Side-chain swaps in a nanobody against a GntR C-terminal domain-containing protein

The binder covers a mostly helical surface near the C-terminal end of a GntR C-terminal domain-containing protein from Azospirillum, where acidic side chains surround small nonpolar ones. All structures and outcomes here are computed, and none has been tested experimentally. Both chains are numbered sequentially, without an antibody numbering scheme.

Target: MPPSEGPAPDPTVHDGLSAHDWLEAEILSGRLPPGSRIVLDALAERRSVTPSEMREAAIQLSNDGLAFLDAGASLRVAPVSLADLRDLTATRIVVEKEVLRSSILAADADWEARVRAAFGELTAVEALLGDNPRAHLDRWERCNGEFHGALVAACPLRRLMRFNRLLYKQHERYRRLVLVQRTTPRDVHAEHLALFEAAMARDVETACAVLEEHIARTVDMLANGIRDGSWFGAPAGLP

Starting nanobody: DVQLQASGGGSVQAGGSLRLSCVASQNVSSFNLMGWYRQVPGSQRERVALIFRDKRIYAGSVEGRFTISRDNAKNSIYLQMNNLKPEDSAVYYCRASYGEIYWGQGTQVTVSS

Predicted complex (target, then binder):
């Protein structure tokens, strides 16, 4: 295949995105901070869409757990907390282990080809993180999502797959808000390699054990960042 | 360029014990996944025991009977096999990975009833 298409460098981020995808990116990046009010008219004007289109996007994001309607009927970006992160993590471990198990048991040659391709792309971006982690964060998140998505793609349980995608997206928000540490990229690749190897060997027990440890270790790193106040999107008030 | 040398196989009566050793030519603490597989003729290699960070992962058929360990000072991993059964008879291979997968030479374990 020719070189893969990378995102163009552009000061107007998310050109060509739907209102939903743009608003999601603003929430995930922390440009719309946790707990902040989603001011639909201002955002719609900024994107040159109607307030009704922006409202529809925000409602869909509330269904995904990235926004919510507070008691006063104002739309807000979902808050973050250590308690929420721990609950999310425990739930993600339960759901993702089951979709991974089901996927590997149902896996075929197409699944294998997709996983290998996704792992190759993830390996390439992870090799770059040691030098400049922040410069590659968007690409890494895309590749990480494609790899974990490919691993579970053969799971036939459609409702469980939907829950898995929601949990993954909510967890991605925590990763983007809490800085990826410099030494973390090597540890993460080793975990991804172990997961890939177990999946290719159809070793469900090892794959699920590695996945559980992978999710748990990532959460410990994020929890320490929240506890220390070392937020990527919250430099004010930090030492 | 990683070399893995497996040893410690042999013949033993059912209920007996053996200890397998695998010596690496490089620092074993640098591998992200290492352990033991086994193979009987006509079958695929199957996982027996692996070390992944702090976690030890065993095949269900050997859990409680086999123990994997690592000695960084000797660049070695070990498999202590207790209460051996005839179905444990196989060629045992050590494996390590860091970017690539490395296999040792097999060592035969034969358990007679």
């Amino acid at each position: 295949m020719p070189p893969s298409e990378g995102p163009a460098p552009d000061p107007t981020v998310h050109d060509g995105l739907s209102a939903h995808d743009w608003l999601e990116a603003e929430i995930l990046s922390g440009r719309l901070p946790p707990g902040s009010r989603i001011v639909l008219d201002a955002l719609a004007e900024r994107r040159s869409v109607t307030p009704s289109e922006m409202r529809e996007a925000a409602i869909q994001l509330s269904n995904d757990g990235l926004a919510f309607l507070d008691a006063g009927a104002s739309l807000r970006v979902a808050p973050v907390s250590l308690a929420d992160l721990r609950d999310l993590t425990a739930t993600r471990i339960v759901v993702e282990k089951e979709v991974l198990r089901s996927s590997i048991l149902a896996a075929d040659a197409d699944w294998e080809a997709r996983v290998r391709a996704a792992f190759g792309e993830l390996t390439a971006v992870e090799a770059l993180l040691g030098d400049n982690p922040r410069a590659h964060l968007d690409r890494w998140e895309r590749c990480n999502g494609e790899f974990h998505g490919a691993l579970v793609a053969a799971c036939p349980l459609r409702r469980l797959m939907r829950f898995n995608r929601l949990l993954y997206k909510q967890h991605e928000r925590y990763r983007r808000l809490v800085l990826v540490q410099r030494t973390t990229p090597r540890d993460v690749h080793a975990e991804h390699l172990a997961l890939f190897e177990a999946a290719m060997a159809r070793d469900v027990e090892t794959a699920c054990a590695v996945l559980e440890e992978h999710i748990a270790r990532t959460v410990d790193m994020l929890a320490n960042g929240i506890r220390d106040g070392s937020w990527f999107g919250a430099p004010a008030g930090l030492p | 360029d990683v070399q893995l040398q497996a040893s410690g196989g042999g013949s033993v009566q059912a209920g007996g014990s053996l200890r397998l050793s695998c010596v690496a030519s490089q620092n074993v603490s640098s591998f992200n996944l290492m352990g033991w597989y086994r193979q009987v003729p006509g079958s695929q290699r199957e996982r027996v025991a692996l070390i992944f960070r702090d976690k030890r992962i065993y095949a269900g058929s050997v859990e409680g009977r086999f123990t994997i360990s690592r000695d960084n000072a000797k660049n070695s991993i070990y498999l202590q096999m207790n209460n051996l059964k005839p179905e444990d008879s196989a060629v045992y291979y050590c494996r390590a990975s860091y970017g690539e997968i490395y296999w040792g030479q097999g060592t035969q374990v034969t358990v007679s009833s």

Initially, the binder's CDR2 lays F52 against target E191, A194, V210 and E213, R53 against D187 and R217, K55 against A209, and I57 against T206 and A209. Framework R47 forms salt bridges with D203 and E205. N32 in CDR1 meets target A190, while R95, S97 and I101 in CDR3 converge on E197. Each trial modifies the current lead, the best design so far.

Trial 1 combines F52K and A59F, and the variant will presumably bind far more weakly than the starting design. No reliable pose emerges. Binder A59 only grazes target E205, so the likelier cost is replacing the F52 ring with a charge beside nonpolar A194 and V210.

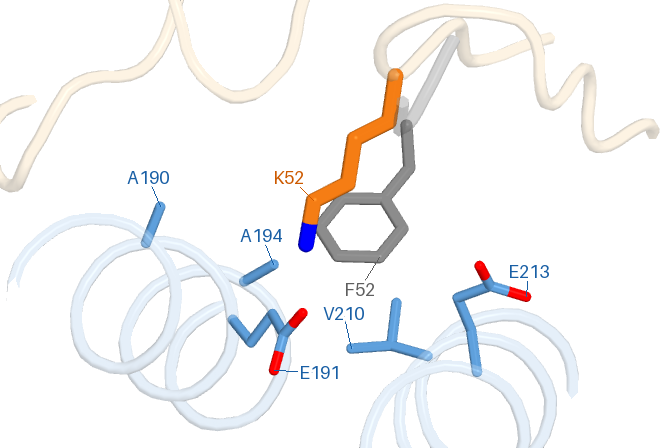
F52K on the earlier pose near target E191, A194, V210 and E213, with the old side chain gray, the new one orange and target residues blue. These views use one predicted model apiece and draw its polar contacts as dashes; the text goes by what most predictions agree on, which may be fewer bonds.

Trial 2 makes N32Y, A59H and I101R, which according to the model decrease binding. The swaps put at risk N32's hydrogen bond to the target A190 backbone and I101's packing on E197, but the placement is too uncertain to separate their effects.

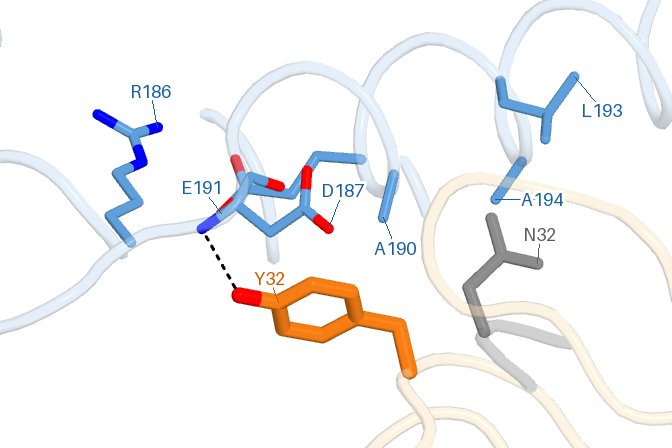
N32Y near target D187, A190 and E191.

In trial 3, F52R with R53M is predicted to reduce affinity sharply. The binder gives up both the F52 ring and R53's salt bridge to target D187, and has no dependable position. Nearby glutamates apparently do not suffice to make a positive charge useful at 52.

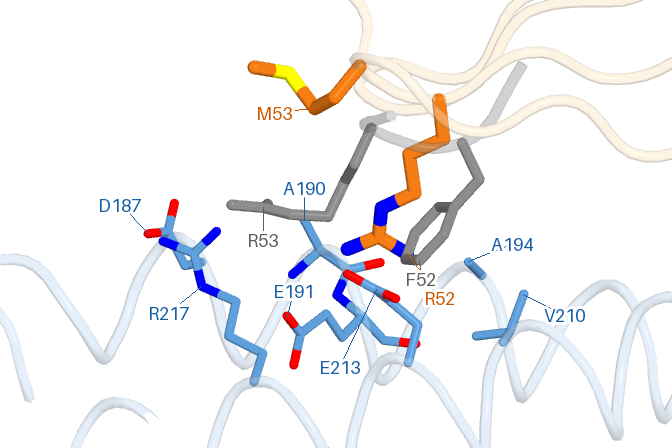
F52R and R53M on the earlier pose near target D187, A194, V210 and R217.

Trial 4 pairs L33N with G99F, and binding will presumably stay about level. Both binder positions make little contact beforehand. In a shifted pose, N33 hydrogen-bonds to the target A194 backbone and F99 packs on E197 and M200. Lost contacts, N32 with A190 and R47's packing on D203, may offset these gains, and the starting design remains the current lead.

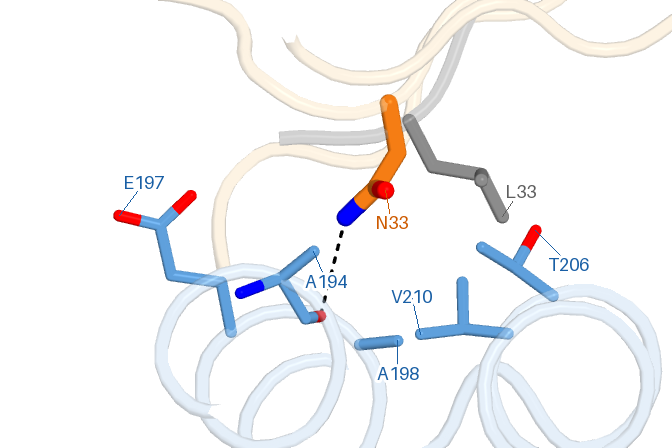
L33N near target A194, E197 and T206, with the old binder laid onto the new pose.

Trial 5 introduces L33F, Y58F and I101L, which the model expects to decrease binding. Of the original residues, only I101 packs substantially, on target E197. Although each swap is conservative, the complex becomes uncertain, suggesting that shape matters as well as hydrophobicity.

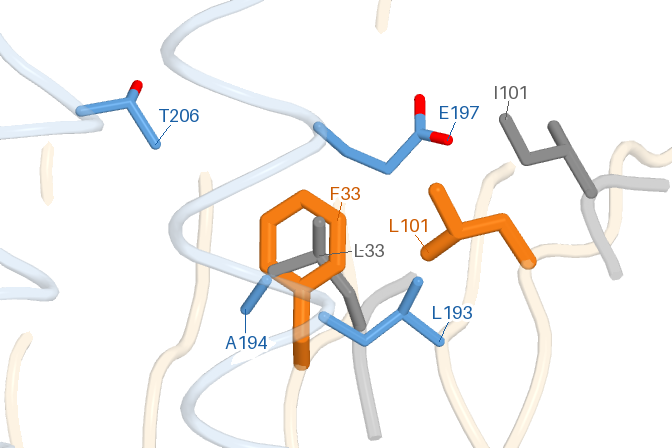
I101L and L33F near target L193, A194, E197 and T206.

In trial 6, D54S with E100K is predicted to enhance affinity. Neither original residue contacts the target steadily. S54 now hydrogen-bonds to target E213, while K100 only brushes L193. Elsewhere, binder F31 gains packing on D187 and R217 and L50 on T206, while N32 loses its hold on A190. Removing negative charge near an acidic surface plausibly helps, and this variant becomes the current lead.

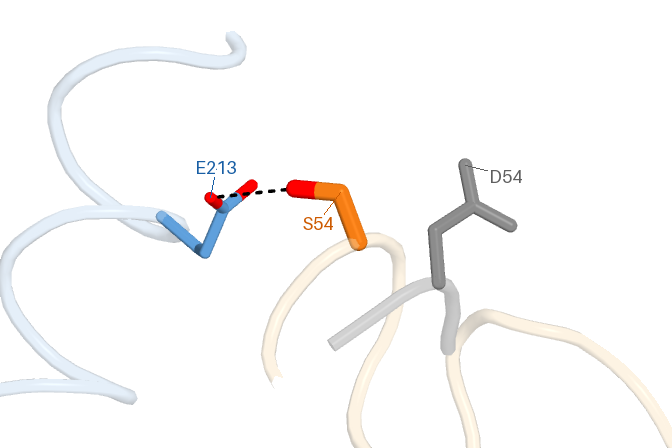
D54S near target E213.

Trial 7 makes L50P, Y58R and S97M, and binding will presumably be far weaker. In the current lead, L50 packs on target T206, and S97 touches L193 and hydrogen-bonds to E197. The variant has no credible pose. Proline may distort the start of CDR2, though its effect is not isolated.

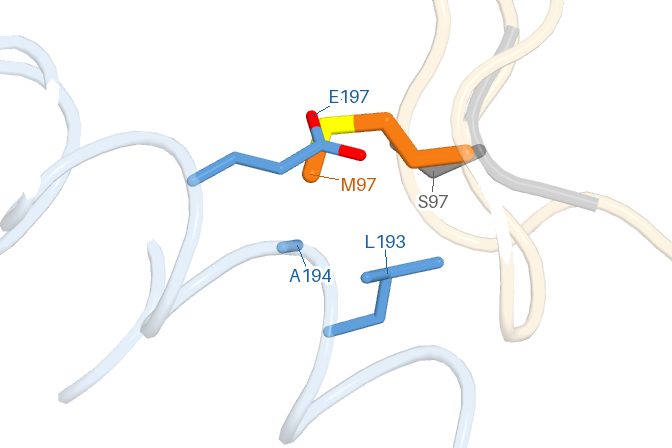
S97M on the earlier pose near target L193, A194 and E197.

Trial 8 combines N32V and Y98S, which according to the model increase binding. V32 packs on target A190 and E191, where N32 was only skimming A190, and S98 remains peripheral like Y98. Binder R53 gains packing on E191, while F31 and R47 lose some. A compact nonpolar side chain may suit the A190 methyl group. Both swaps are carried forward.

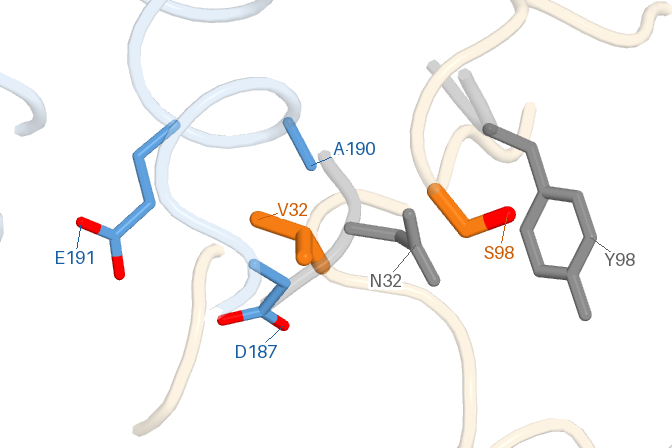
N32V and Y98S near target D187, A190 and E191.

In trial 9, L33F, R53K and R95M are predicted to reduce affinity greatly. In the current lead, L33 packs on target A194, R53 forms salt bridges with D187 and E191, and R95 lies at the edge of E197. Lysine keeps the charge but lacks arginine's broad, flat end. With no settled pose, the cause remains open.

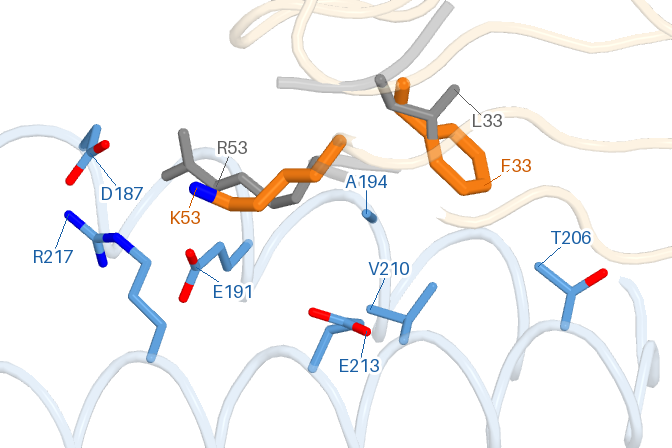
R53K and L33F near target D187, E191, A194 and R217.

Trial 10 introduces K55F, G99I and I101L, and the variant will presumably bind far more weakly. It cannot be placed reliably. Phenylalanine cannot keep K55's salt bridge to target E212, and leucine may disturb I101's fit against L193 and E197.

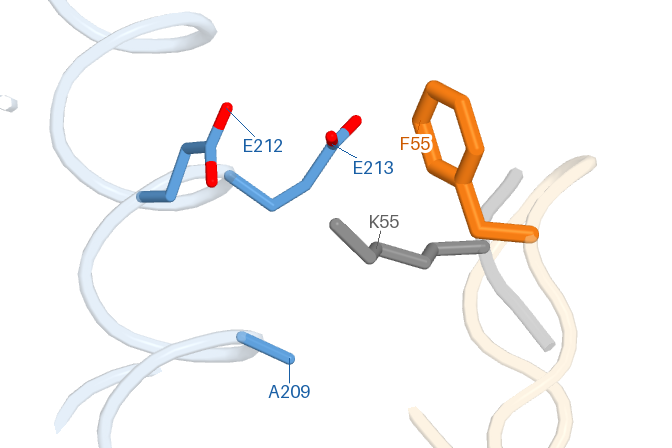
K55F on the earlier pose near target A209, E212 and E213.

Trial 11 makes F52H, R53H and R95H, which the model expects to decrease binding greatly. No convincing complex forms. Histidine is more polar than phenylalanine and usually uncharged, so it probably replaces neither F52's packing on target V210 nor R53's salt bridges.

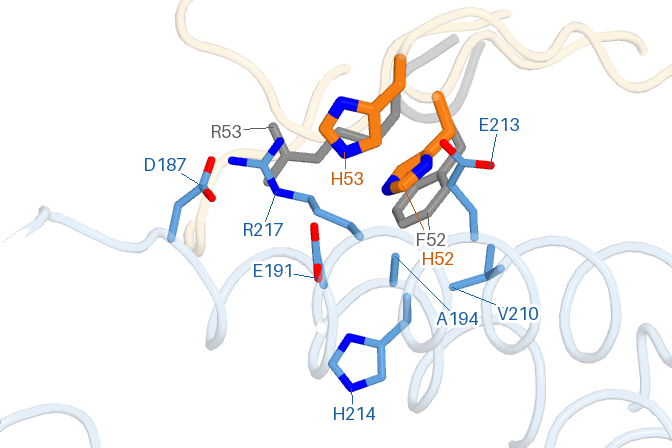
F52H and R53H on the earlier pose near target D187, E191, V210 and R217.

In trial 12, F52Q with S54R is predicted to reduce affinity sharply. The pose is uncertain. S54's hydrogen bond to target E213 is at stake, but losing the ring over A194 and V210 seems the likelier cause.

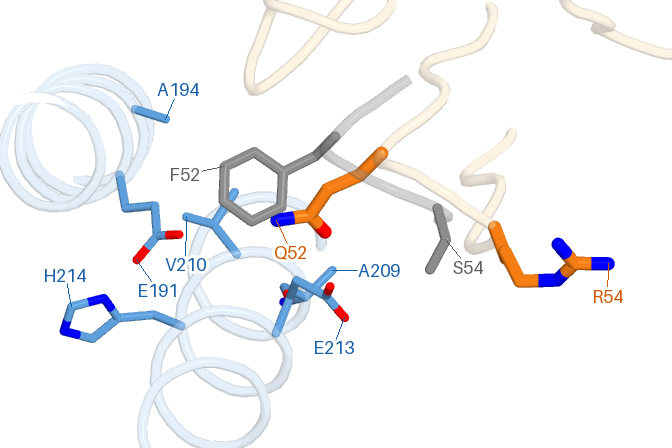
F52Q and S54R near target A194, V210 and E213.

Trial 13 combines F52I, K55I and K100M, and binding will presumably be far weaker. Again there is no trustworthy pose. Isoleucine is nonpolar but lacks F52's flat face, and at 55 it cannot pair with target E212. K100 has little contact to lose.

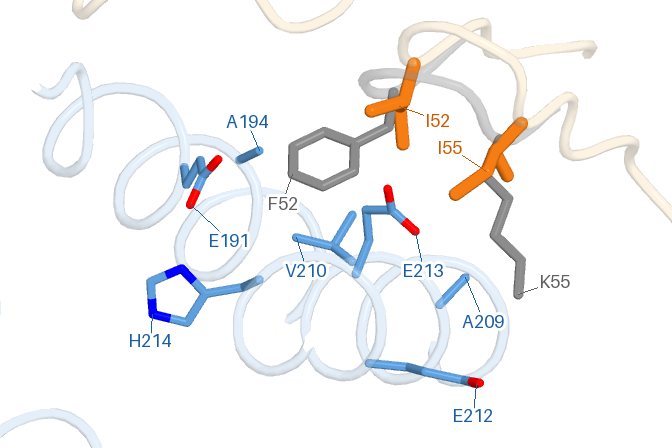
F52I and K55I on the earlier pose near target A194, V210 and E212.

Trial 14 pairs S54K with G99M, which according to the model leave binding essentially unaffected. M99 packs on target H189, which G99 only grazes, but K54 loses the hydrogen bond to E213 and K55 leaves A209. These changes may cancel, and neither swap is kept.

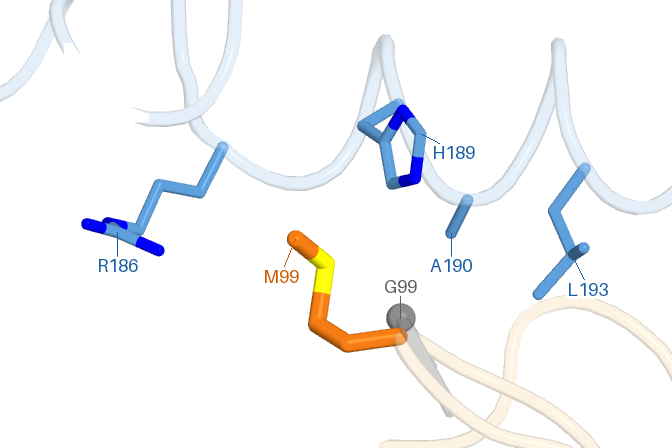
G99M near target H189, A190 and L193.

In trial 15, R56I, S97I and G99S are predicted to enhance affinity. S97 has no steady contact in the current lead, whereas I97 packs on target L193 and A194, and binder R95 regains its salt bridge to E197. Position 56 stays off the target and 99 stays marginal. Covering nonpolar surface is the likeliest benefit, apparently outweighing the loss of V32's contact with E191 and S54's bond to E213. All three swaps are carried forward.

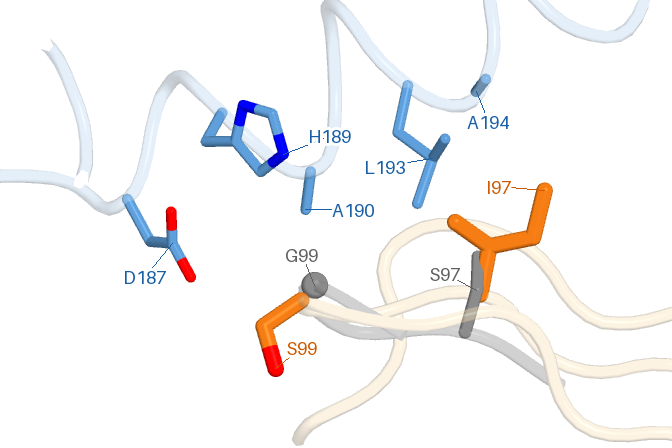
G99S and S97I near target H189, A190, L193 and A194.

Trial 16 makes R53Y, S54D and S99D, and binding will presumably be on par with the current lead. Y53 trades arginine's salt bridge to target E191 for a hydrogen bond, keeps the packing on E213 and R217, and avoids like charges at R186 and R217. However, D54 sits near negative E213, binder F52 loses A194, and D99 adds little. The swaps are not retained.

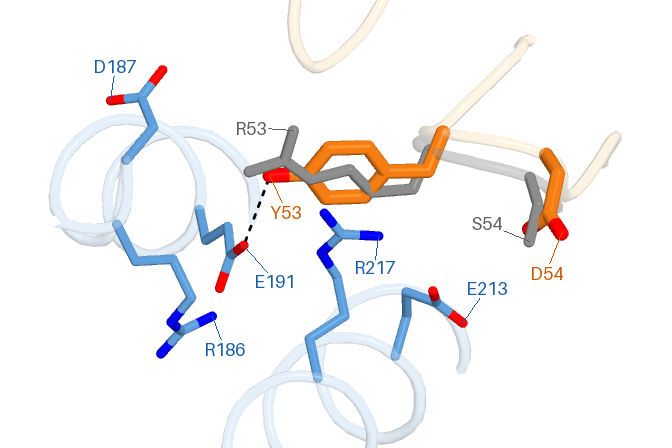
R53Y and S54D near target R186, E191, E213 and R217.

Trial 17 introduces V28L, F52Y and K100E, which according to the model leave binding about unchanged. Y52 keeps the packing on target A194, V210 and E213, though not E191, suggesting that the six-membered ring is what counts. Position 28 stays off the target, and 100 brushes L193 with either charge. The current lead stands.

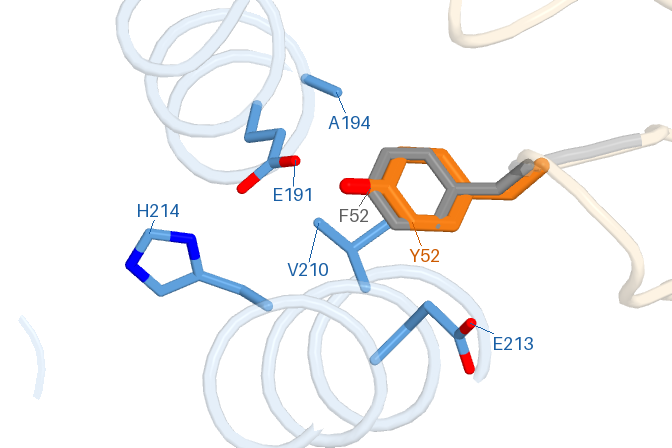
F52Y near target E191, A194, V210 and E213.

The best design comes from trial 15 and carries N32V, D54S, R56I, S97I, Y98S, G99S and E100K. Its interface is confidently modelled, and it is predicted to bind far better than the start.

Final nanobody: DVQLQASGGGSVQAGGSLRLSCVASQNVSSFVLMGWYRQVPGSQRERVALIFRSKIIYAGSVEGRFTISRDNAKNSIYLQMNNLKPEDSAVYYCRAISSKIYWGQGTQVTVSS

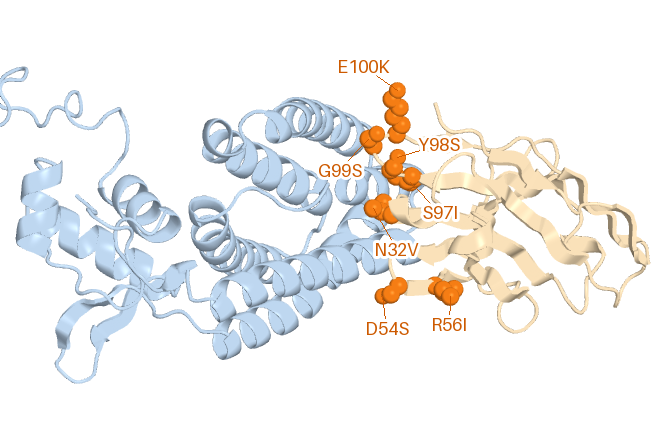
The final complex, with the target pale blue, the binder pale orange and side chains that differ from the start as orange spheres.

The predictions favor a binder with a nonpolar center and a positively charged rim, although combined swaps make single-residue credit an inference. The center needs phenylalanine or tyrosine at 52 over target A194 and V210. Branched side chains suit its surroundings: V32 on A190, I57 on T206 and A209, I97 on L193 and A194, and I101 on L193 and E197. At the rim, binder R47 pairs with D203 and E205, K55 with E212, R95 with E197, and R53 with E191, where tyrosine also appears tolerated. Positions 54, 99 and 100 accept varied chemistry. The predictions argue against charged, small polar or aliphatic residues at 52, and against combinations that remove the charge at 55 or 95, place phenylalanine at 33, or replace I101.